# Mutating an antibody Fv against a Bacteroidota sorting domain protein

The target was a secretion system C-terminal sorting domain-containing protein from Bacteroidota.

Target sequence: MDYKLNNYPNPFNESTVIEATIPENTSGEIIITDVTGKQVQRVVLSTSKNKVELQGNELGYGIFFYSLYINGEYIQTKKLIRIQ

Starting Fv, with heavy (HC) and light (LC) chains each numbered sequentially: VH: EVQLVESGGGLVQPGGSLRLSCATSGYTYGAHPIHWMRQAPGKGLEWVAGINVNLGRASHNQRFMDRFTISVDKSTSTAYMQMNSLRAEDTAVYYCARPIWDDDPYSLGPRLVWGQGTLVTVSS VL: DIQMTQSPSSLSASVGDRVTITCRASQDIDDYLNWYQQKPGKAPKLLIYYADTLESGVPSRFSGSGSGTDYTLTISSLQPEDFATYYCQQGYNTPFTFGQGTKVEIK

Structure prediction before any mutation:
């Protein structure tokens, strides 16, 4: 399954949209972590809500990571970059 | 520098159990899983399972069904793999590995760092 | 699961030859592809990650290319220490999967 996990824009300042194709009858979850591995945000996606806007003012500047979980199982991680 | 050290391998009879350990050290960026791979003698490589140390969330290769379970001790940054109902075909070198992301904003993918491996032999 | 198909399974070559090994994924893996070298009795050694990025300390005669589903490892001038088995591996989605390997032998 290609979940097509992505965010745009990247890098971003004000906001970015995280999106993924979530299979029917599954739950999608994005965990955002800082460079130390600390969870800084959690986002839920579903088949019908496949995009979520992430507000930059809830993050500091720099490198973050977002990881996709499907039905609680780890799938993949991508890099997220906030700059001014 | 990230280092991974596997331990807990050895000789076990069919139907027996072993617990493998993967101790990690060094700084890494982000919450990255620790993965277990294996390679049977003369065979290719297989991914077995992975677990995020910080979150305790796991993923398992369904090929091994429910015989292998992975866990973590967050306080020691150590992942464990409990192997039960072992069979002769489970004889392999077991490696742990961890993705390492760098701090370059233009670097788009991680490198994978491997431990040295621990041998598990399942024999009567 | 993402299937990885390597070609060829083995090849014979001489020192100085250009060697090309290909790897095809059953779906787009967004360049999350690693190449490893493995010698008997040793752990796999990372050569290339993210399709085309050379690991530190790996000789420049190794290079990676490709995108989407089709990826290539090239050794521009084969050296005696390069006789080994080579594996591709996708790191895009769990379960992570490997090609079956390519054994490079001396002619």
């Amino acid at each position: 399954m290609d979940y097509k996990l992505n965010n745009y824009p990247n890098p971003f300042n004000e906001s970015t949209v995280i999106e993924a194709t979530i299979p029917e009858n599954t739950s999608g979850e994005i965990i955002i972590t800082d460079v130390t591995g600390k969870q800084v945000q959690r986002v839920v996606l579903s088949t019908s809500k496949n995009k979520v806007e992430l507000q930059g003012n809830e993050l500091g500047y720099g490198i973050f990571f977002y990881s996709l979980y499907i039905n609680g199982e780890y799938i993949q991680t991508k890099k997220l970059i906030r700059i001014q | 520098e990230v280092q991974l050290v596997e331990s807990g391998g050895g000789l076990v009879q069919p139907g027996g159990s072993l617990r493998l350990s993967c101790a990690t050290s060094g700084y890494t960026y982000g919450a990255h899983p620790i993965h277990w791979m294996r390679q049977a003698p003369g065979k290719g490589l297989e991914w077995v399972a992975g677990i995020n140390v910080n979150l305790g969330r796991a993923s398992h290769n369904q090929r091994f069904m429910d015989r292998f379970t992975i866990s973590v001790d967050k306080s020691t940054s150590t992942a464990y793999m409990q192997m039960n109902s072992l069979r002769a075909e489970d004889t392999a070198v077991y490696y742990c590995a961890r993705p390492i992301w760098d701090d370059d904003p233009y670097s788009l993918g991680p490198r994978l760092v491997w431990g040295q491996g621990t041998l598990v032999t399942v024999s009567s | 699961d993402i299937q990885m198909t390597q070609s060829p399974s083995s090849l014979s070559a001489s020192v100085g030859d250009r060697v090309t090994i290909t790897c095809r994924a059953s779906q787009d893996i967004d360049d999350y592809l690693n190449w490893y070298q493995q010698k008997p009795g040793k752990a796999p050694k990372l050569l290339i990650y993210y399709a085309d990025t050379l690991e530190s300390g790996v000789p420049s005669r190794f290079s990676g290319s490709g995108s989407g589903t089709d990826y290539t490892l090239t050794i521009s001038s084969l050296q005696p220490e390069d006789f080994a088995t080579y594996y591709c591996q996708q790191g895009y989605n769990t379960p992570f999967t490997f090609g079956q390997g390519t054994k490079v032998e001396i002619k």

All structures and changes in binding were computed, not measured.

## HC S59T and LC Y92R

In the starting design, the first parent, HC S59 in CDR-H2 lay against target Y74, while LC Y92 in CDR-L3 hydrogen-bonded to target D2 and rested on D2 and Q76. With threonine and arginine in their places, predicted binding was far weaker. No reliable pose emerged, so neither mutation could be singled out.

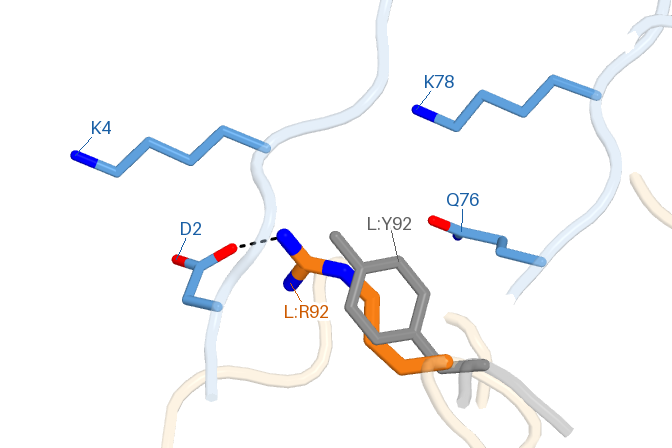
LC Y92R near target D2, K4, Q76 and K78, with the old side chain gray, the new one orange and target residues blue. The close-ups each come from a single predicted structure, whose polar contacts are dashed; the text goes by what most predictions agree on, which may be fewer bonds.

## HC N54H and HC A58Y

These mutations enlarged CDR-H2 residues at the edge of contact: HC N54 grazed target T36 and G37, and HC A58 grazed target G72, E73 and Y74. The candidate was expected to be a weaker binder.

The histidine settled on target G37 and the tyrosine made a main-chain hydrogen bond with target Y74, but LC Q27 lost its bond to the backbone of target M1. That mixed exchange did not clearly explain the decline.

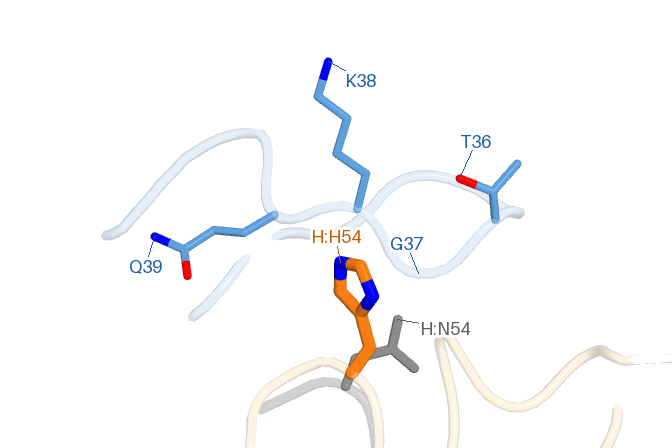
HC N54H beside target T36, G37, K38 and Q39.

## HC S59Y and HC W101A

HC S59, next to target Y74, became tyrosine, and HC W101 in CDR-H3, which spread across target F65, T77, K78 and K79, became alanine. Together they were expected to hurt binding.

The tyrosine still met target Y74, but the alanine held no lasting contact and the pose shifted. HC H32 left target F65, HC P33 left target Y74, and HC D104 lost its backbone bond to target K79. The indole had probably helped seat the antibody, which a methyl group could hardly do.

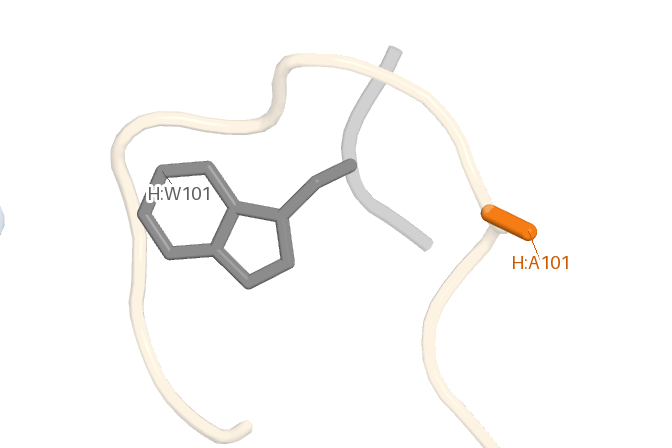
HC W101A, with the old binder overlaid on the new pose and no target residue near enough to draw.

## HC S59N and LC D30L

Here asparagine replaced HC S59 beside target Y74, and leucine replaced LC D30, a CDR-L1 residue salt-bridged to target K78. The candidate was predicted to bind much more weakly.

Its placement was too uncertain to read contacts from. Leucine cannot pair with a lysine's charge, which offered one plausible cause, though the serine mutation could also have contributed.

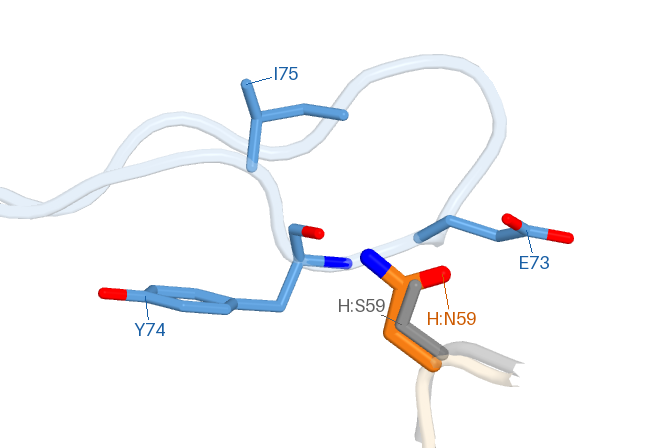
HC S59N overlaid on the parent's pose, near target E73, Y74 and I75.

## LC D30Y and LC Y92L

This pair changed LC D30, the partner of target K78, and LC Y92, which touched target D2 and Q76. Predicted binding was far weaker, again without a dependable pose. Tyrosine lacks the aspartate's charge and leucine lacks the tyrosine's hydroxyl, so the light chain may have lost polar anchors on both loops.

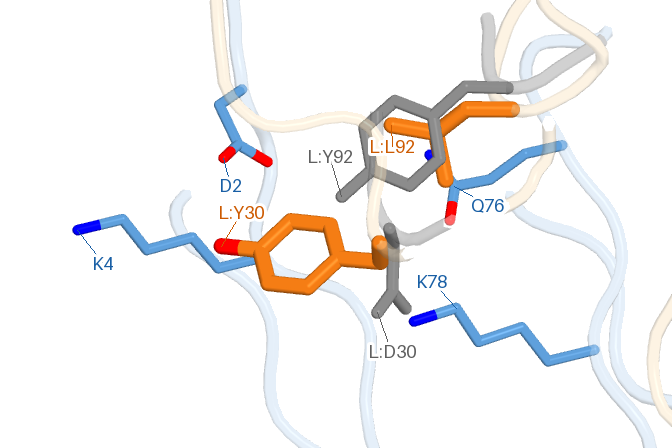
LC Y92L and LC D30Y overlaid on the parent's pose, near target D2, K4, Q76 and K78.

## HC Y29F and LC Y32L

HC Y29 in CDR-H1 rested on target V35 and F65, and LC Y32 in CDR-L1 lay along target K78. Changing them to phenylalanine and leucine was expected to hurt.

Neither replacement stayed in contact, and HC H32 and HC P33 came away from target F65 and Y74, respectively. Leucine may have been a poor substitute for a flat ring against the lysine. Why phenylalanine disengaged, lacking only a hydroxyl, was unclear.

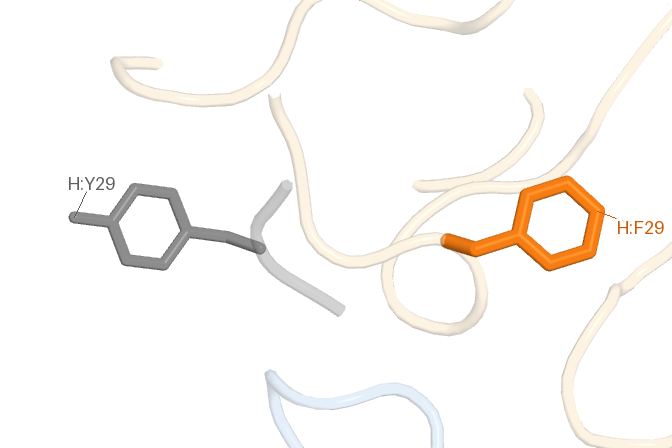
HC Y29F, with the old binder superposed on the new pose and no target residue within drawing range.

## HC L55F and LC Y92T

Phenylalanine replaced HC L55, which touched target I31 from CDR-H2, and threonine replaced LC Y92 at target D2 and Q76. The candidate was expected to be a weaker binder.

The phenylalanine covered more surface, reaching target T33 and Q39 as well as I31. The threonine hydrogen-bonded to target Q76 but no longer reached D2, and LC N93 lost its bonds to target Q76 and the M1 backbone. A looser hold on the target's N-terminus perhaps outweighed the added packing.

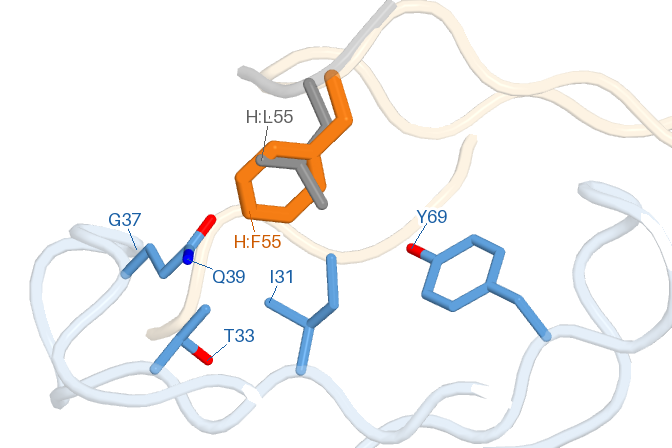
HC L55F among target I31, T33, G37, Q39 and Y69.

## HC S59N and LC Y32W

Asparagine at HC S59, beside target Y74, was now combined with tryptophan at LC Y32, which had lain on target K78. Predicted binding was much weaker.

The asparagine touched target E73 and bonded to the Y74 backbone. The tryptophan, however, only brushed target T77, and HC W101 also lost K78. As with leucine earlier, replacing this tyrosine coincided with lost packing on the lysine, suggesting a site particular about shape.

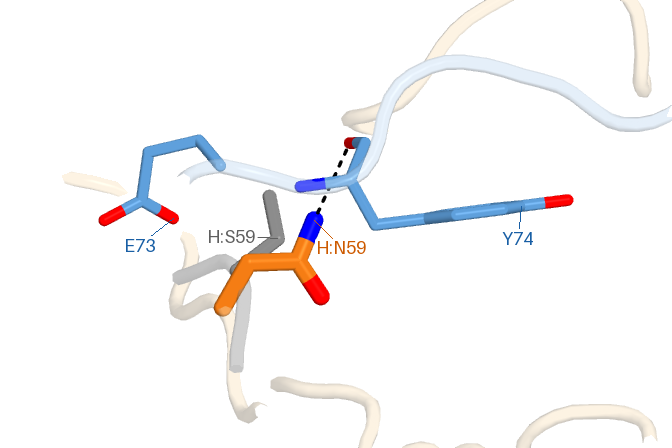
HC S59N next to target E73 and Y74.

## HC G30N and HC R57K

HC G30 in CDR-H1 made a main-chain hydrogen bond with target V35. HC R57 in CDR-H2 formed a salt bridge with target E29 and lay on Y69, close to the like-charged target R42. With asparagine and lysine there, the antibody was predicted to bind more weakly.

The asparagine merely skimmed target T36 and G37, without the V35 bond, and the lysine kept target Y69 but not the salt bridge. Either loss might have mattered, though one model could not show that these side chains made the losses inevitable.

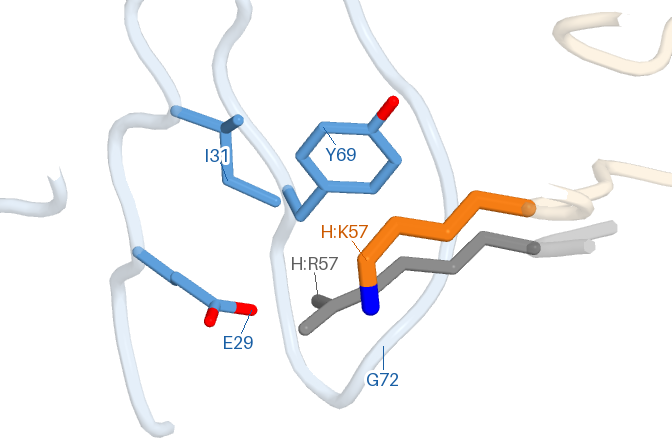
HC R57K with target E29, I31, Y69 and G72.

## LC Y92R and LC N93Y

These CDR-L3 neighbors both faced the target's N-terminus. LC Y92 touched target D2 and Q76, while LC N93 hydrogen-bonded to target Q76 and the M1 backbone and nestled against Y3 and I75. The candidate was expected to be a far weaker binder.

No trustworthy pose was found. Every candidate lacking LC Y92 had fared poorly, which hinted that the tyrosine mattered, although each carried a second mutation.

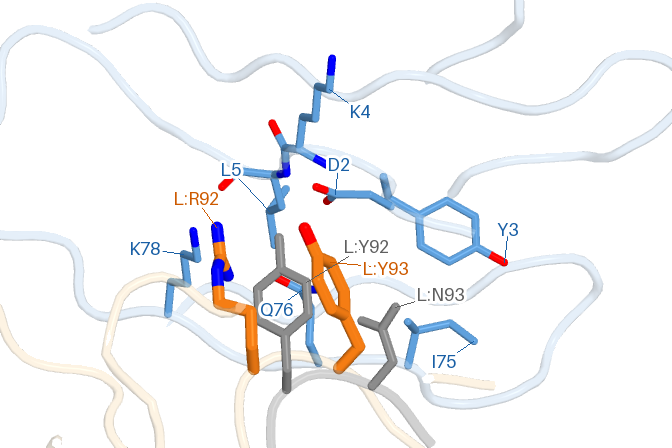
LC Y92R and LC N93Y overlaid on the parent's pose, with target D2, Y3, K4, L5, I75, Q76 and K78.

## HC P33I and HC R57W

Isoleucine replaced HC P33, which touched target Y74 from CDR-H1, and tryptophan replaced HC R57 at target E29 and Y69. Predicted binding was about the same, and the parent was retained.

The isoleucine kept target Y74, and the indole lay over target E29, I31 and Y69. HC N52 gained a hydrogen bond to target Y69 and HC S59 reached target E73, while HC H32 left target F65. The salt bridge thus looked dispensable, perhaps because other contacts compensated.

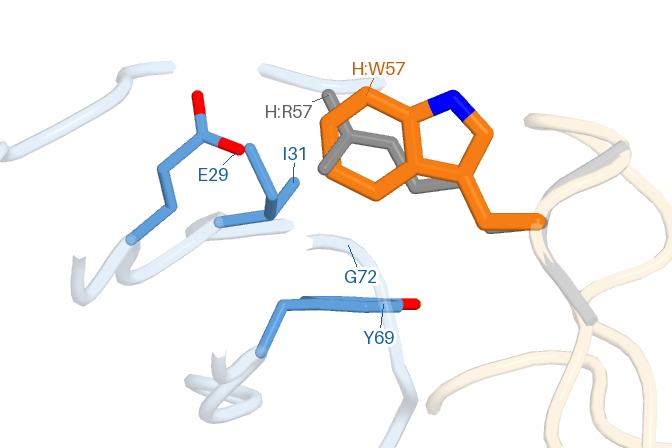
HC R57W alongside target E29, I31, Y69 and G72.

## HC G30N and HC P33F

Both mutations fell in CDR-H1, where HC G30 bonded to the main chain of target V35 and HC P33 met target Y74. The candidate was predicted to bind more tightly and became the parent.

This time the asparagine preserved the V35 bond, and the phenylalanine lay against target Y74. HC H32 moved from target F65 to T36 and G37, HC A58 gained a main-chain bond with target Y74, and LC N93 lost target Y3. An aromatic partner for Y74 and a reseated loop plausibly helped, but neither mutation was tested alone.

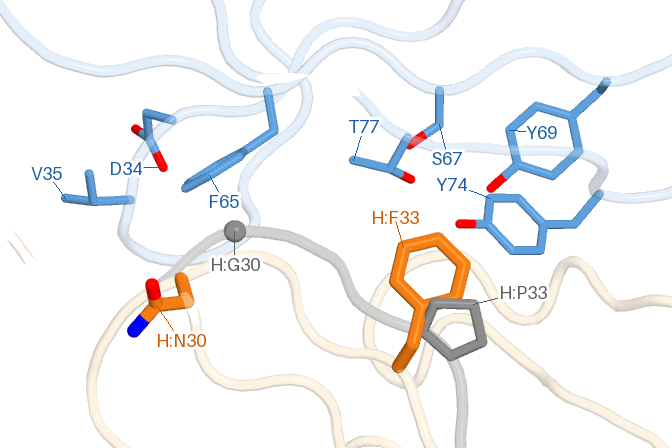
HC G30N and HC P33F with target D34, V35, F65, S67, Y69, Y74 and T77.

## HC D104N and LC D28Y

HC D104 in CDR-H3 made a backbone hydrogen bond to target K79, and LC D28 in CDR-L1 scarcely reached target D2. Exchanging these acids for asparagine and tyrosine left predicted binding essentially unchanged, and neither was kept.

The asparagine retained the bond, as suited an interaction that needed no side-chain charge, and the tyrosine stayed peripheral. LC Y92 gained packing on target D2, while HC H32 lost target T36, HC A58 its bond to target Y74, and HC W101 target K78.

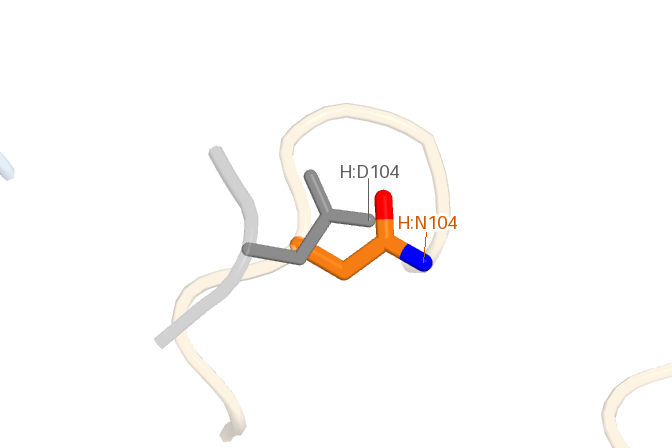
HC D104N, with no target residue close enough to be shown.

## HC S59V and LC T94Y

In this parent, HC S59 and the CDR-L3 residue LC T94 both touched target Y74 and hydrogen-bonded to its backbone. LC T94 also lay against target I75 and paired with its main chain. Valine and tyrosine were expected to hurt badly.

The complex had no well-defined pose. Small hydroxyl-bearing residues probably suited this exposed strand backbone, to which valine's side chain could not bond and for which tyrosine may have been too long.

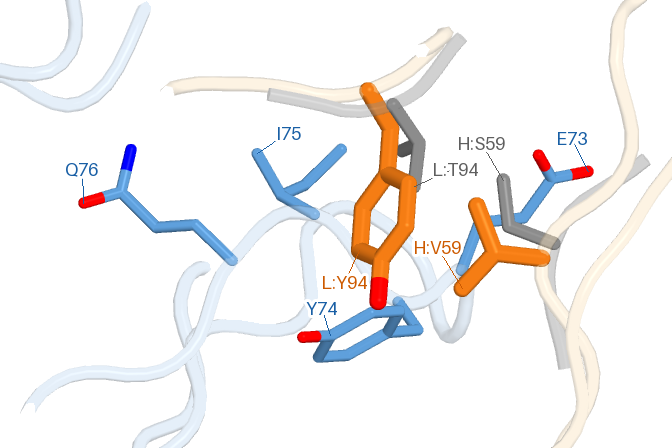
LC T94Y and HC S59V overlaid on the parent's pose, beside target E73, Y74, I75 and Q76.

## HC A58G and LC N93R

Glycine replaced HC A58, now main-chain bonded to target Y74. Arginine replaced LC N93, which touched target I75 and bonded to Q76 and the M1 backbone. The candidate was expected to be a stronger binder, and both mutations were carried forward.

The glycine kept its bond. The arginine held target M1 and stretched across Y3, I75 and Q76, giving up the hydrogen bond to Q76. HC S59 gained target E73 and LC T94 added a bond to the target I75 backbone, though LC Y92 stopped packing on target Q76. A closer fit along this strand could have explained the gain.

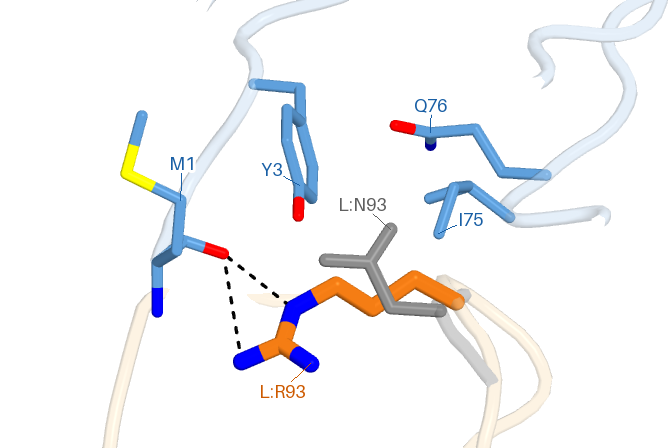
LC N93R among target M1, Y3, I75 and Q76.

## HC F33Y and HC G58S

HC F33, by now against target S67 and Y74, gained a hydroxyl, and HC G58, bonded to the target Y74 main chain, became serine. Predicted binding was far weaker.

The tyrosine stayed on target Y74 and hydrogen-bonded to Y69, but the serine lost the main-chain bond and only skimmed target G72 through Y74. HC S59 left target E73, LC T94 lost its added bond to target I75, and HC N30 displaced HC A31 as a contact of target F65. The strand pairing seemed to have loosened. Simple bulk at HC position 58 was an unlikely cause, since tyrosine there had made the bond.

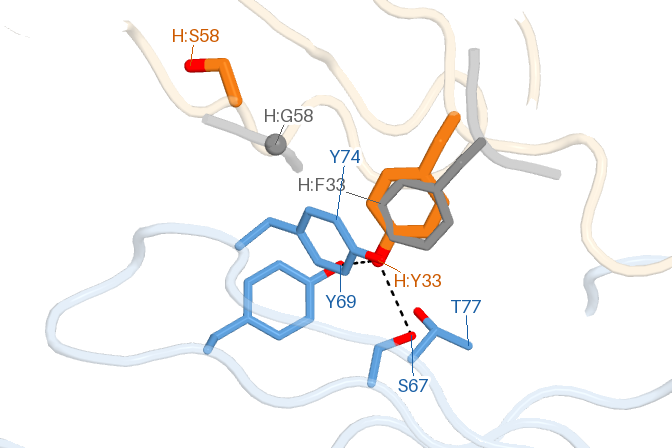
HC F33Y and HC G58S near target S67, Y69, Y74 and T77.

## HC R57K and LC R93N

Lysine replaced HC R57 at target E29 and Y69, while LC R93, spanning target M1, Y3, I75 and Q76, reverted to asparagine. The candidate was predicted to bind about as tightly as the parent, which was kept.

The lysine held both E29 and Y69 this time and added target I31. The asparagine kept target M1 and I75, lost Y3 and regained its hydrogen bond to Q76. LC Y92 traded its backbone bond to target Q76 for packing, and LC T94 lost its added bond to target I75. Neither arginine appeared essential, so the earlier gain could not safely be credited to LC N93R alone.

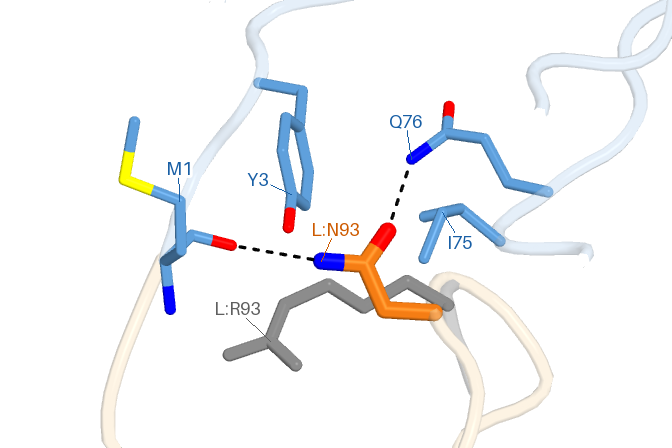
LC R93N with target M1, Y3, I75 and Q76.

## The final design

The best design carried HC G30N, HC P33F, HC A58G and LC N93R. It was expected to be a far stronger binder than the start, and its interface was modelled with confidence.

Final sequence: VH: EVQLVESGGGLVQPGGSLRLSCATSGYTYNAHFIHWMRQAPGKGLEWVAGINVNLGRGSHNQRFMDRFTISVDKSTSTAYMQMNSLRAEDTAVYYCARPIWDDDPYSLGPRLVWGQGTLVTVSS VL: DIQMTQSPSSLSASVGDRVTITCRASQDIDDYLNWYQQKPGKAPKLLIYYADTLESGVPSRFSGSGSGTDYTLTISSLQPEDFATYYCQQGYRTPFTFGQGTKVEIK

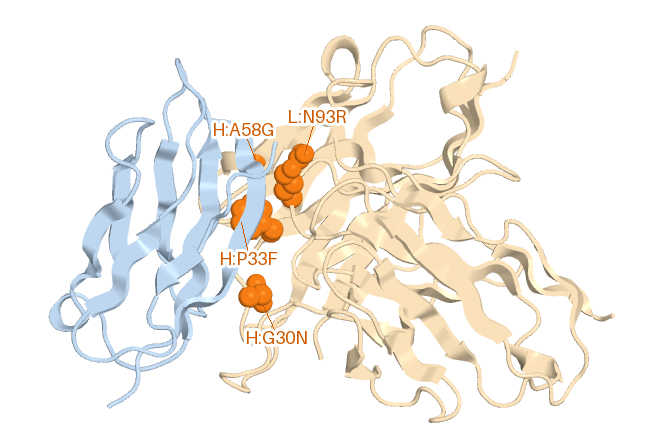
The whole final complex, with the target pale blue, the binder pale orange and side chains that differ from the start as orange spheres.

## What the predictions favored

The predictions favored a close fit along target E73 to Q76, with glycine at HC 58, serine at HC 59 and threonine at LC 94 bonding to the strand's backbone, and phenylalanine at HC 33 against target Y74. They also favored HC W101 across target F65 and T77 to K79, with LC D30 supplying negative charge and LC Y32 a flat ring for target K78. The rest of CDR-H3 held target K79 through backbone bonds, while CDR-H1 gripped the target's V35 to G37 loop.

At the target's N-terminus, they favored tyrosine at LC 92 and a hydrogen-bond donor, arginine or asparagine, at LC 93. HC 57 appeared more forgiving, accepting long basic or aromatic side chains over target E29 and Y69 in some combinations.

Candidates that replaced HC Y29, HC S59, HC W101, LC D30, LC Y32, LC Y92 or LC T94 were all predicted to bind more weakly. Although paired mutations left individual blame uncertain, the predictions favored leaving those residues alone and avoiding extra contacts that came at the cost of existing anchors.